# Mutating a helical minibinder against nucleoside diphosphate kinase

The site on this protostome nucleoside diphosphate kinase posed a mixed chemical problem. Leucine, phenylalanine and tyrosine side chains lay alongside charged groups and loop backbone, so a binder had to cover nonpolar surface without stranding polar atoms away from water.

Target sequence: MERTFIMVKPDGVQRGLVGEIIQRFERRGYKLIAVKMIHASEQLLQTHYEALKSLPFFTNLVAYMSSGPVVPMVFEGRKAVENGRTMLGATRPEASCPGSIRGDFCQDVGRNVVHGSDSVESANREINLWFSPLELCRYEQGINTWIHE

Starting 72-residue minibinder: QRRFSRSRRERKRLLNELDRLYRELERRARSPRGARAARRVERRAIEILADFGDLESLAEAVEIMRRELRRR

Folding the sequences together gives this model.
Amino acid sequence: MERTFIMVKPDGVQRGLVGEIIQRFERRGYKLIAVKMIHASEQLLQTHYEALKSLPFFTNLVAYMSSGPVVPMVFEGRKAVENGRTMLGATRPEASCPGSIRGDFCQDVGRNVVHGSDSVESANREINLWFSPLELCRYEQGINTWIHE
Amino acid sequence: QRRFSRSRRERKRLLNELDRLYRELERRARSPRGARAARRVERRAIEILADFGDLESLAEAVEIMRRELRRR
Repeated sequence: MERTFIMVKPDGVQRGLVGEIIQRFERRGYKLIAVKMIHASEQLLQTHYEALKSLPFFTNLVAYMSSGPVVPMVFEGRKAVENGRTMLGATRPEASCPGSIRGDFCQDVGRNVVHGSDSVESANREINLWFSPLELCRYEQGINTWIHE
Repeated sequence: QRRFSRSRRERKRLLNELDRLYRELERRARSPRGARAARRVERRAIEILADFGDLESLAEAVEIMRRELRRR
């Protein structure tokens, strides 16, 4: 079953939207596989943003993201990556549909509260970077037959 | 595989454009007014790229820099 990486960013944590974001995914029928709250190390962030390291502001980006807690999480279900991004809304909140997280809760692009992987390849990379295999839970949902045919 | 290659090519294109635009912004930052504008744009780009460099975030950072460079 497809998995996606979702992460509540420092602004989303400060706004108290962690529970709301988890609830929306679970209500859609996505299975929660992992979640944690961490102060990300600079080393983790340097690896995560490795594609951006040639940019002059790379050090400031890493410092910004390491200055407060984030909440990475993994959800599993049909088309989790594509549907996860639809549920988040567009990067710009003013372009986000009502009912999406950003459309409902955000005003500005620099405060769009949450990240979701943009491809299955990116999702796999981000999951493996942010979680060890021991942090990914395998379990059967009792309601699985009411979500899937 | 081809979908992953297209995404990777577009990411590289956006990163190259972002680097080019930032260097132009740095050239304008030789004045105090230009320096303040450059720092403001950098902060905005950092906040947007905190969305971990996905294609939409990269494209938005590029557009913000283009918009600033269109200002005199």

All structures and binding effects described here came from a prediction model, not from experiments. Each mutant was made from the template, meaning the best design up to that point, and all mutations were in the binder.

## Leu18 to Asn, Glu56 to Ile, Glu60 to Arg

Mutating Leu18 to Asn, Glu56 to Ile and Glu60 to Arg was predicted to weaken binding greatly. No reliable pose emerged. Leu18 had touched target Leu55, Glu56 had bonded to target Arg85 and Thr91, and Glu60 had rested against target Arg92. Lost packing, lost bonds or charge repulsion could each have contributed.

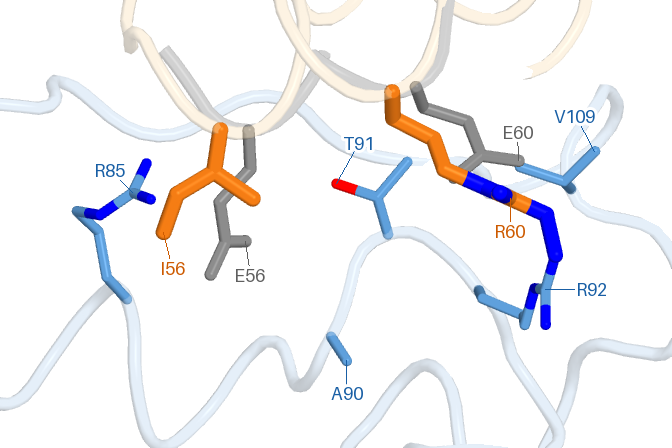
Glu56 to Ile and Glu60 to Arg near target Arg85, Thr91 and Arg92, with old side chains gray, new ones orange and target residues blue. In every panel, a dashed line is a polar contact in that particular model; some don't hold up in repeat predictions, and the text doesn't count them.

## Ile48 to Thr, Ala50 to Thr, Asp51 to Gly

The mutant combining Ile48 to Thr, Ala50 to Thr and Asp51 to Gly ranked far better and became the template. At this end of helix 2, Thr48 still touched target Val109, while Thr50 added hydrogen bonds to target Lys9 and, through its backbone, His115. Gly51 gave up a salt bridge to target Arg102 but bonded backbone to backbone with target Gly116. The backbone of binder Glu47 also reached target Lys9 and Asn112. A closer backbone fit may explain the gain, though no mutation was isolated.

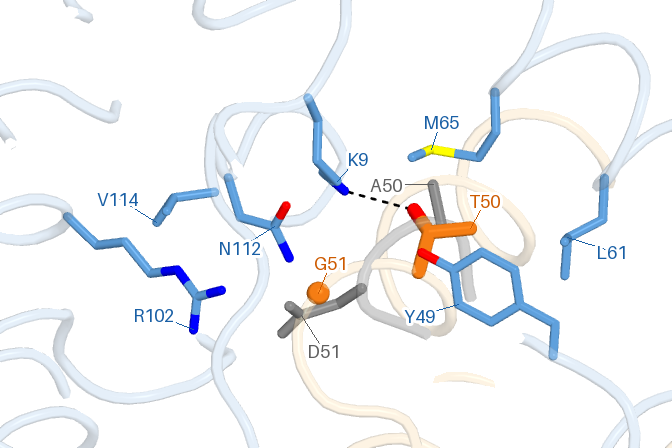
Asp51 to Gly and Ala50 to Thr among target Lys9, Tyr49 and Arg102.

## Tyr22 to Arg, Phe52 to Leu, Asp54 to Lys

Predicted affinity fell sharply with Tyr22 to Arg, Phe52 to Leu and Asp54 to Lys. The binder's placement became uncertain. Tyr22 had covered target Pro56 and Phe57; in the binder's loop, Phe52 had nestled among target Arg85, Leu88, Arg102 and Gly116, and Asp54 had paired with that same Arg85. Removing the rings and reversing the charge were all plausible costs.

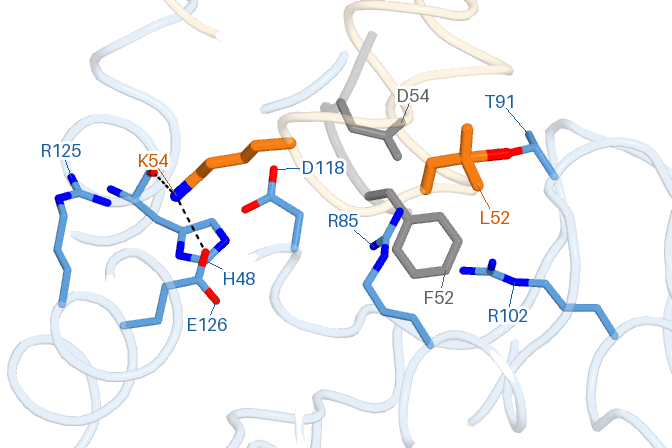
Phe52 to Leu and Asp54 to Lys near target Arg85, Arg102 and Asp118.

## Leu15 to Lys, Arg67 to Ile

With Leu15 to Lys and Arg67 to Ile, the design was much less likely to bind, by the model. It had no dependable pose. The mutation at 67 removed a positive charge near target Arg92, which seemed harmless. Suspicion therefore fell, without proof, on charging position 15, where leucine had met target Leu55.

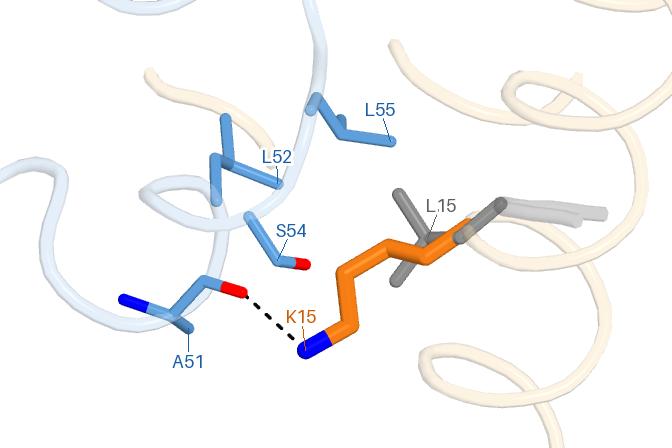
Leu15 to Lys beside target Leu52 and Leu55.

## Leu49 to Trp, Phe52 to Glu

Pairing Leu49 to Trp with Phe52 to Glu ranked far worse. The model could not place this binder with confidence. Tryptophan may have been too bulky where Leu49 met target Phe57, and glutamate lacked the broad ring that Phe52 had offered the target.

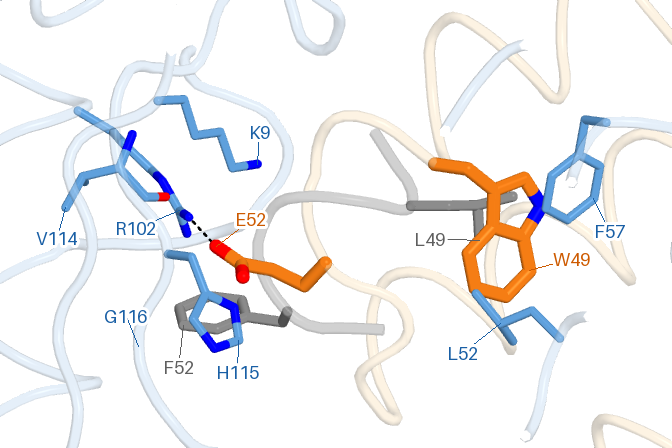
Phe52 to Glu and Leu49 to Trp with target Phe57, Arg102 and His115.

## Leu18 to Ile

Leu18 to Ile was predicted to strengthen binding and was carried forward. This helix 1 position kept its contact with target Leu55 and added target Phe57. Isoleucine is the same size as leucine but branches nearer the backbone, a shape that apparently suited the nonpolar patch.

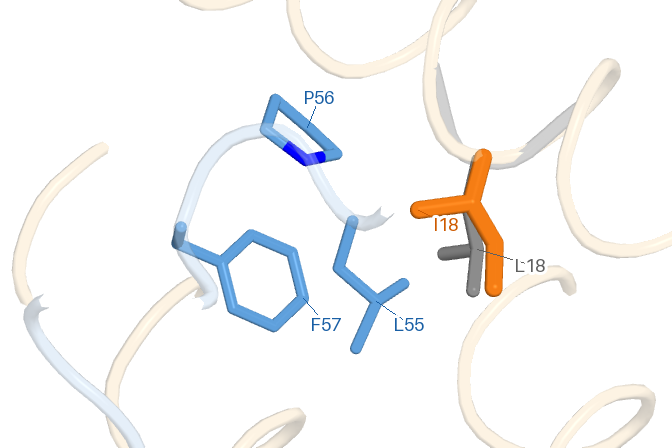
Leu18 to Ile against target Leu55, Pro56 and Phe57.

## Phe52 to Tyr

Phe52 to Tyr left predicted affinity about level, so the template kept phenylalanine. The ring held its contacts, and tyrosine added hydrogen bonds to target Arg102 and the backbone of target Arg85 and Gly89. These may only have repaid the cost of taking a hydroxyl out of water.

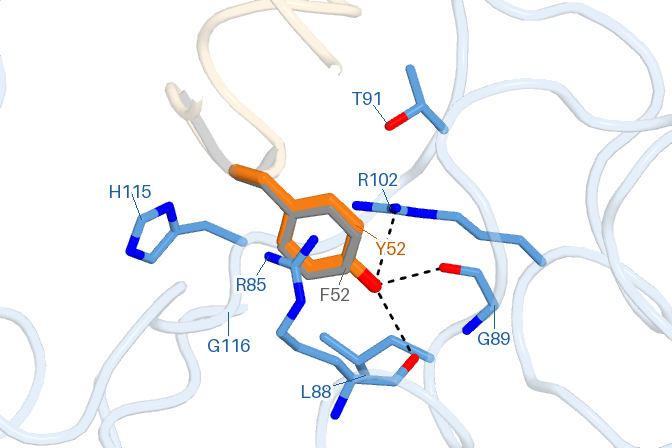
Phe52 to Tyr among target Arg85, Gly89 and Arg102.

## Leu15 to Ile, Phe52 to Gln

The mutant with Leu15 to Ile and Phe52 to Gln was predicted to bind more weakly. Ile15 reached target Leu52 as well as Leu55, but Gln52 only grazed the pocket the ring had occupied. The pose shifted: despite new contacts elsewhere, binder Ile18 left target Leu55, and binder Glu42 lost target Phe57 and Asn60. A loosened anchor at 52 was one plausible cause.

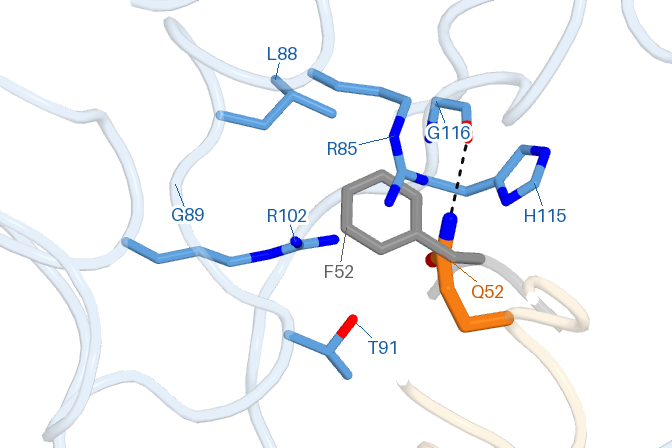
Phe52 to Gln near target Arg85, Leu88 and Arg102.

## Arg44 to Lys, Phe52 to Asp, Glu56 to Asp

Together, Arg44 to Lys, Phe52 to Asp and Glu56 to Asp lowered predicted affinity steeply. Lys44 made no lasting contact, while Asp52 and Asp56 formed salt bridges with target Arg102 and Arg85, respectively. However, binder residues 47, 50 and 51 lost backbone hydrogen bonds to target Asn112, His115 and Gly116. Charge pairing seemed a poor substitute for those bonds and the ring.

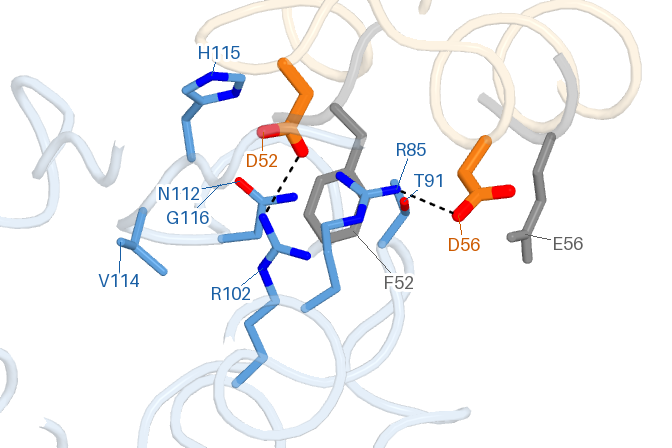
Phe52 to Asp and Glu56 to Asp with target Arg85 and Arg102.

## Tyr22 to Phe, Ser57 to Asn, Glu60 to Leu

The combination of Tyr22 to Phe, Ser57 to Asn and Glu60 to Leu ranked much worse. Phe22 preserved the ring contacts, Asn57 hydrogen-bonded to target Thr91, and Leu60 lay against target Arg92 and Val109. Those local contacts did not explain the drop. It may have reflected binder Glu47 losing its hold on target Lys9, Tyr64 and Asn112.

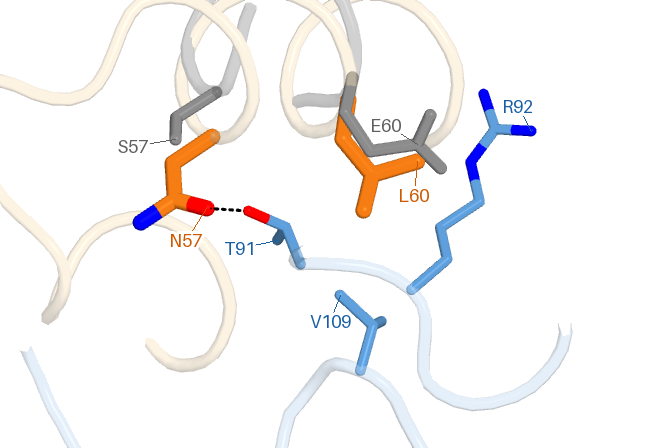
Glu60 to Leu and Ser57 to Asn beside target Thr91, Arg92 and Val109.

## Glu47 to Gln, Gly53 to Met

With Glu47 to Gln and Gly53 to Met, the design was predicted to bind more tightly and became the template. Gln47 traded a salt bridge with target Arg111 for hydrogen bonds to target Lys9, Tyr64 and the Asn112 backbone; an amide can donate as well as accept. Where glycine had made little contact, Met53 lay against target Tyr49 and Leu52, and its backbone bonded to target Asp118. Either mutation, or both, could have been responsible.

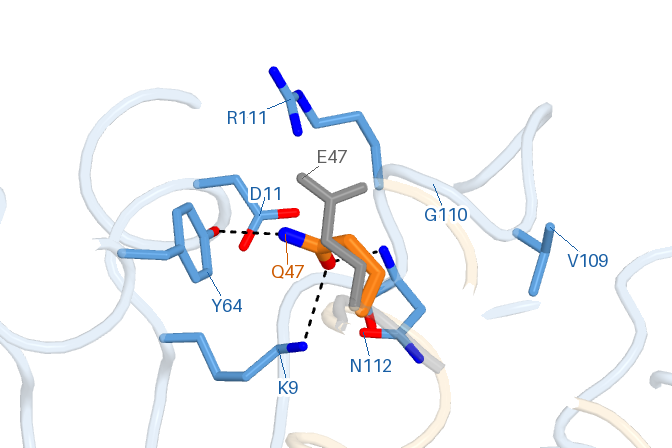
Glu47 to Gln among target Lys9, Tyr64, Arg111 and Asn112.

## Asp19 to Thr

Asp19 to Thr made binding far less likely, by the model. Aspartate had only skimmed target Pro56, and threonine only skimmed target Leu55. Farther away, binder Gln47 lost its hydrogen bond to the target Asn112 backbone, and binder Met53 its bond to target Asp118. The local contacts did not reveal why.

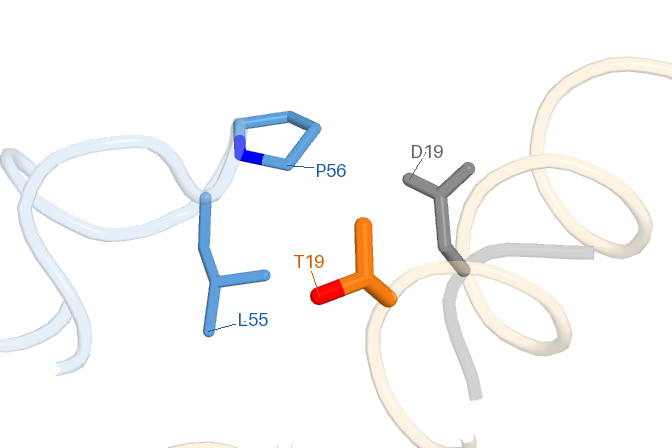
Asp19 to Thr near target Leu55 and Pro56.

## Arg44 to Lys, Asp54 to Glu, Glu60 to Ala

Introducing Arg44 to Lys, Asp54 to Glu and Glu60 to Ala was predicted to weaken binding severely. No trustworthy pose remained. Arg44 had touched target Val109, while Asp54 and Glu60 had formed salt bridges with target Arg85 and Arg92. Alanine could not keep its bridge, and the charge-preserving mutations may have had unsuitable reach.

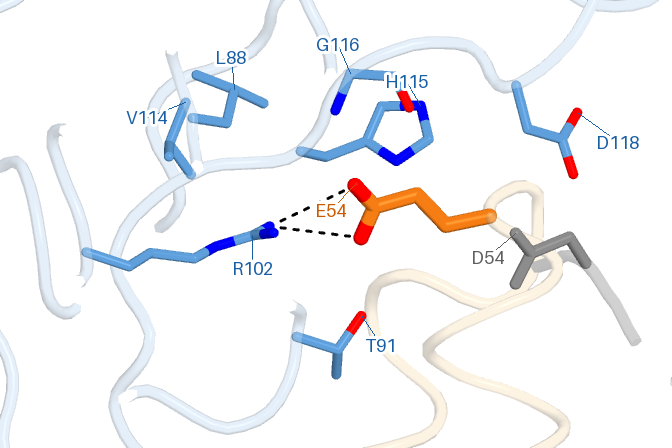
Asp54 to Glu with target Thr91, Arg102 and Asp118.

## Gly34 to Thr, Glu63 to Arg

The mutant carrying Gly34 to Thr and Glu63 to Arg ranked far worse. Its pose was unresolved, and since neither original residue had steadily touched the target, contacts offered no explanation. An effect on the binder's own fold or charge was possible.

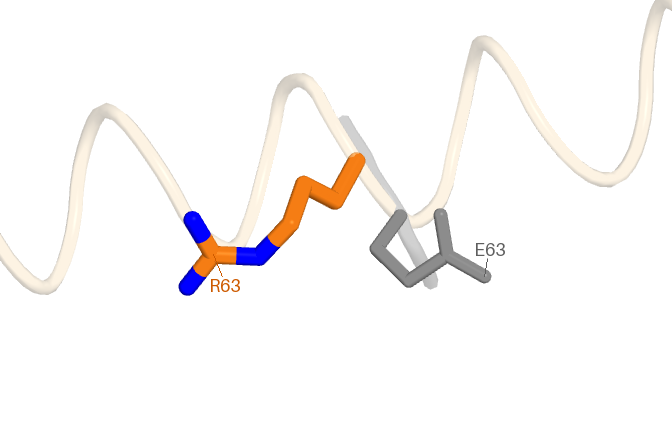
Glu63 to Arg, with no target residue near enough to draw.

## Ile46 to Met, Leu49 to Arg

After Ile46 to Met and Leu49 to Arg, predicted affinity fell a long way. The model found no convincing placement. Ile46 had sat among target Phe57, Asn60, Leu61 and Tyr64, and Leu49 against target Leu55 and Phe57. A charge probably suited this largely nonpolar surface poorly, though the more flexible methionine could also have contributed.

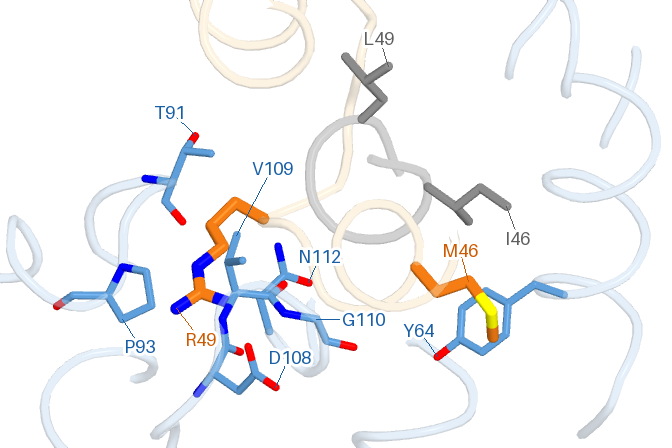
Leu49 to Arg and Ile46 to Met laid onto the template's pose, with target Tyr64, Val109 and Asn112.

## Met53 to Phe

Met53 to Phe was predicted to weaken binding. The ring kept target Tyr49 and Leu52 and added Ala51 and His115, but the backbone bond to target Asp118 disappeared. Binder Gln47 also lost side-chain bonds to target Lys9 and Asn112. The rigid ring may have displaced neighbours that methionine had accommodated.

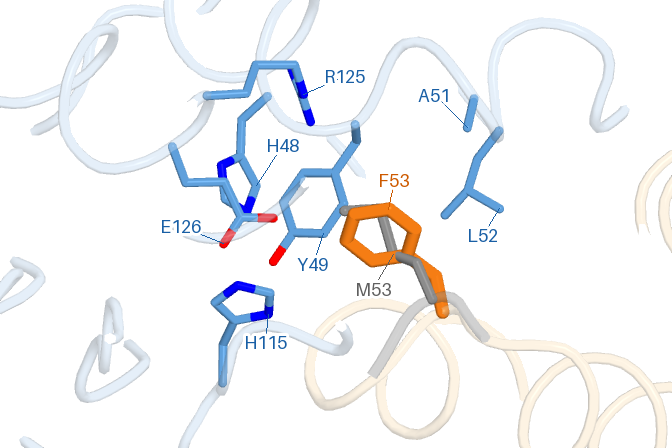
Met53 to Phe among target Tyr49, Ala51, Leu52 and His115.

## The final design and what the target favored

The best design was the template made by Glu47 to Gln and Gly53 to Met, which also carried Leu18 to Ile, Ile48 to Thr, Ala50 to Thr and Asp51 to Gly. It ranked far better than the start, and its interface was predicted with confidence.

Final sequence: QRRFSRSRRERKRLLNEIDRLYRELERRARSPRGARAARRVERRAIQTLTGFMDLESLAEAVEIMRRELRRR

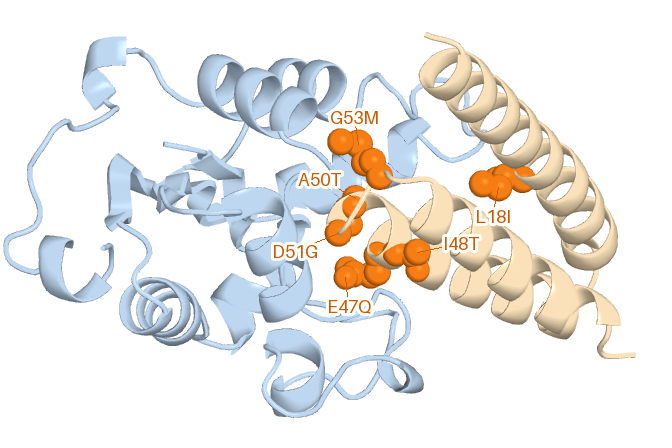
The final complex, with the target pale blue, the binder pale orange and side chains that differ from the start as orange spheres.

The predictions favored nonpolar cover for the target surface around Leu55, Pro56, Phe57 and Leu61, supplied by binder Leu15, Ile18, Tyr22, Ile46 and Leu49. They also favored a close hydrogen-bonded fit to target Lys9, Asn112, His115 and Gly116, made with an amide at binder position 47, threonine at 50 and glycine at 51. Bonds in this network were lost in several poorer mutants.

In the binder's loop, the model preferred phenylalanine or tyrosine at 52 and flexible methionine over phenylalanine at 53. The best design also retained Asp54 and Glu60 opposite target Arg85 and Arg92.

The predictions argued against charges at binder positions 15 and 49, a nonaromatic residue at 52, and extra contacts gained at the expense of backbone hydrogen bonds, although most of that evidence came from combined mutations. They also disfavored threonine at 19, so a position with little target contact was not necessarily free to change.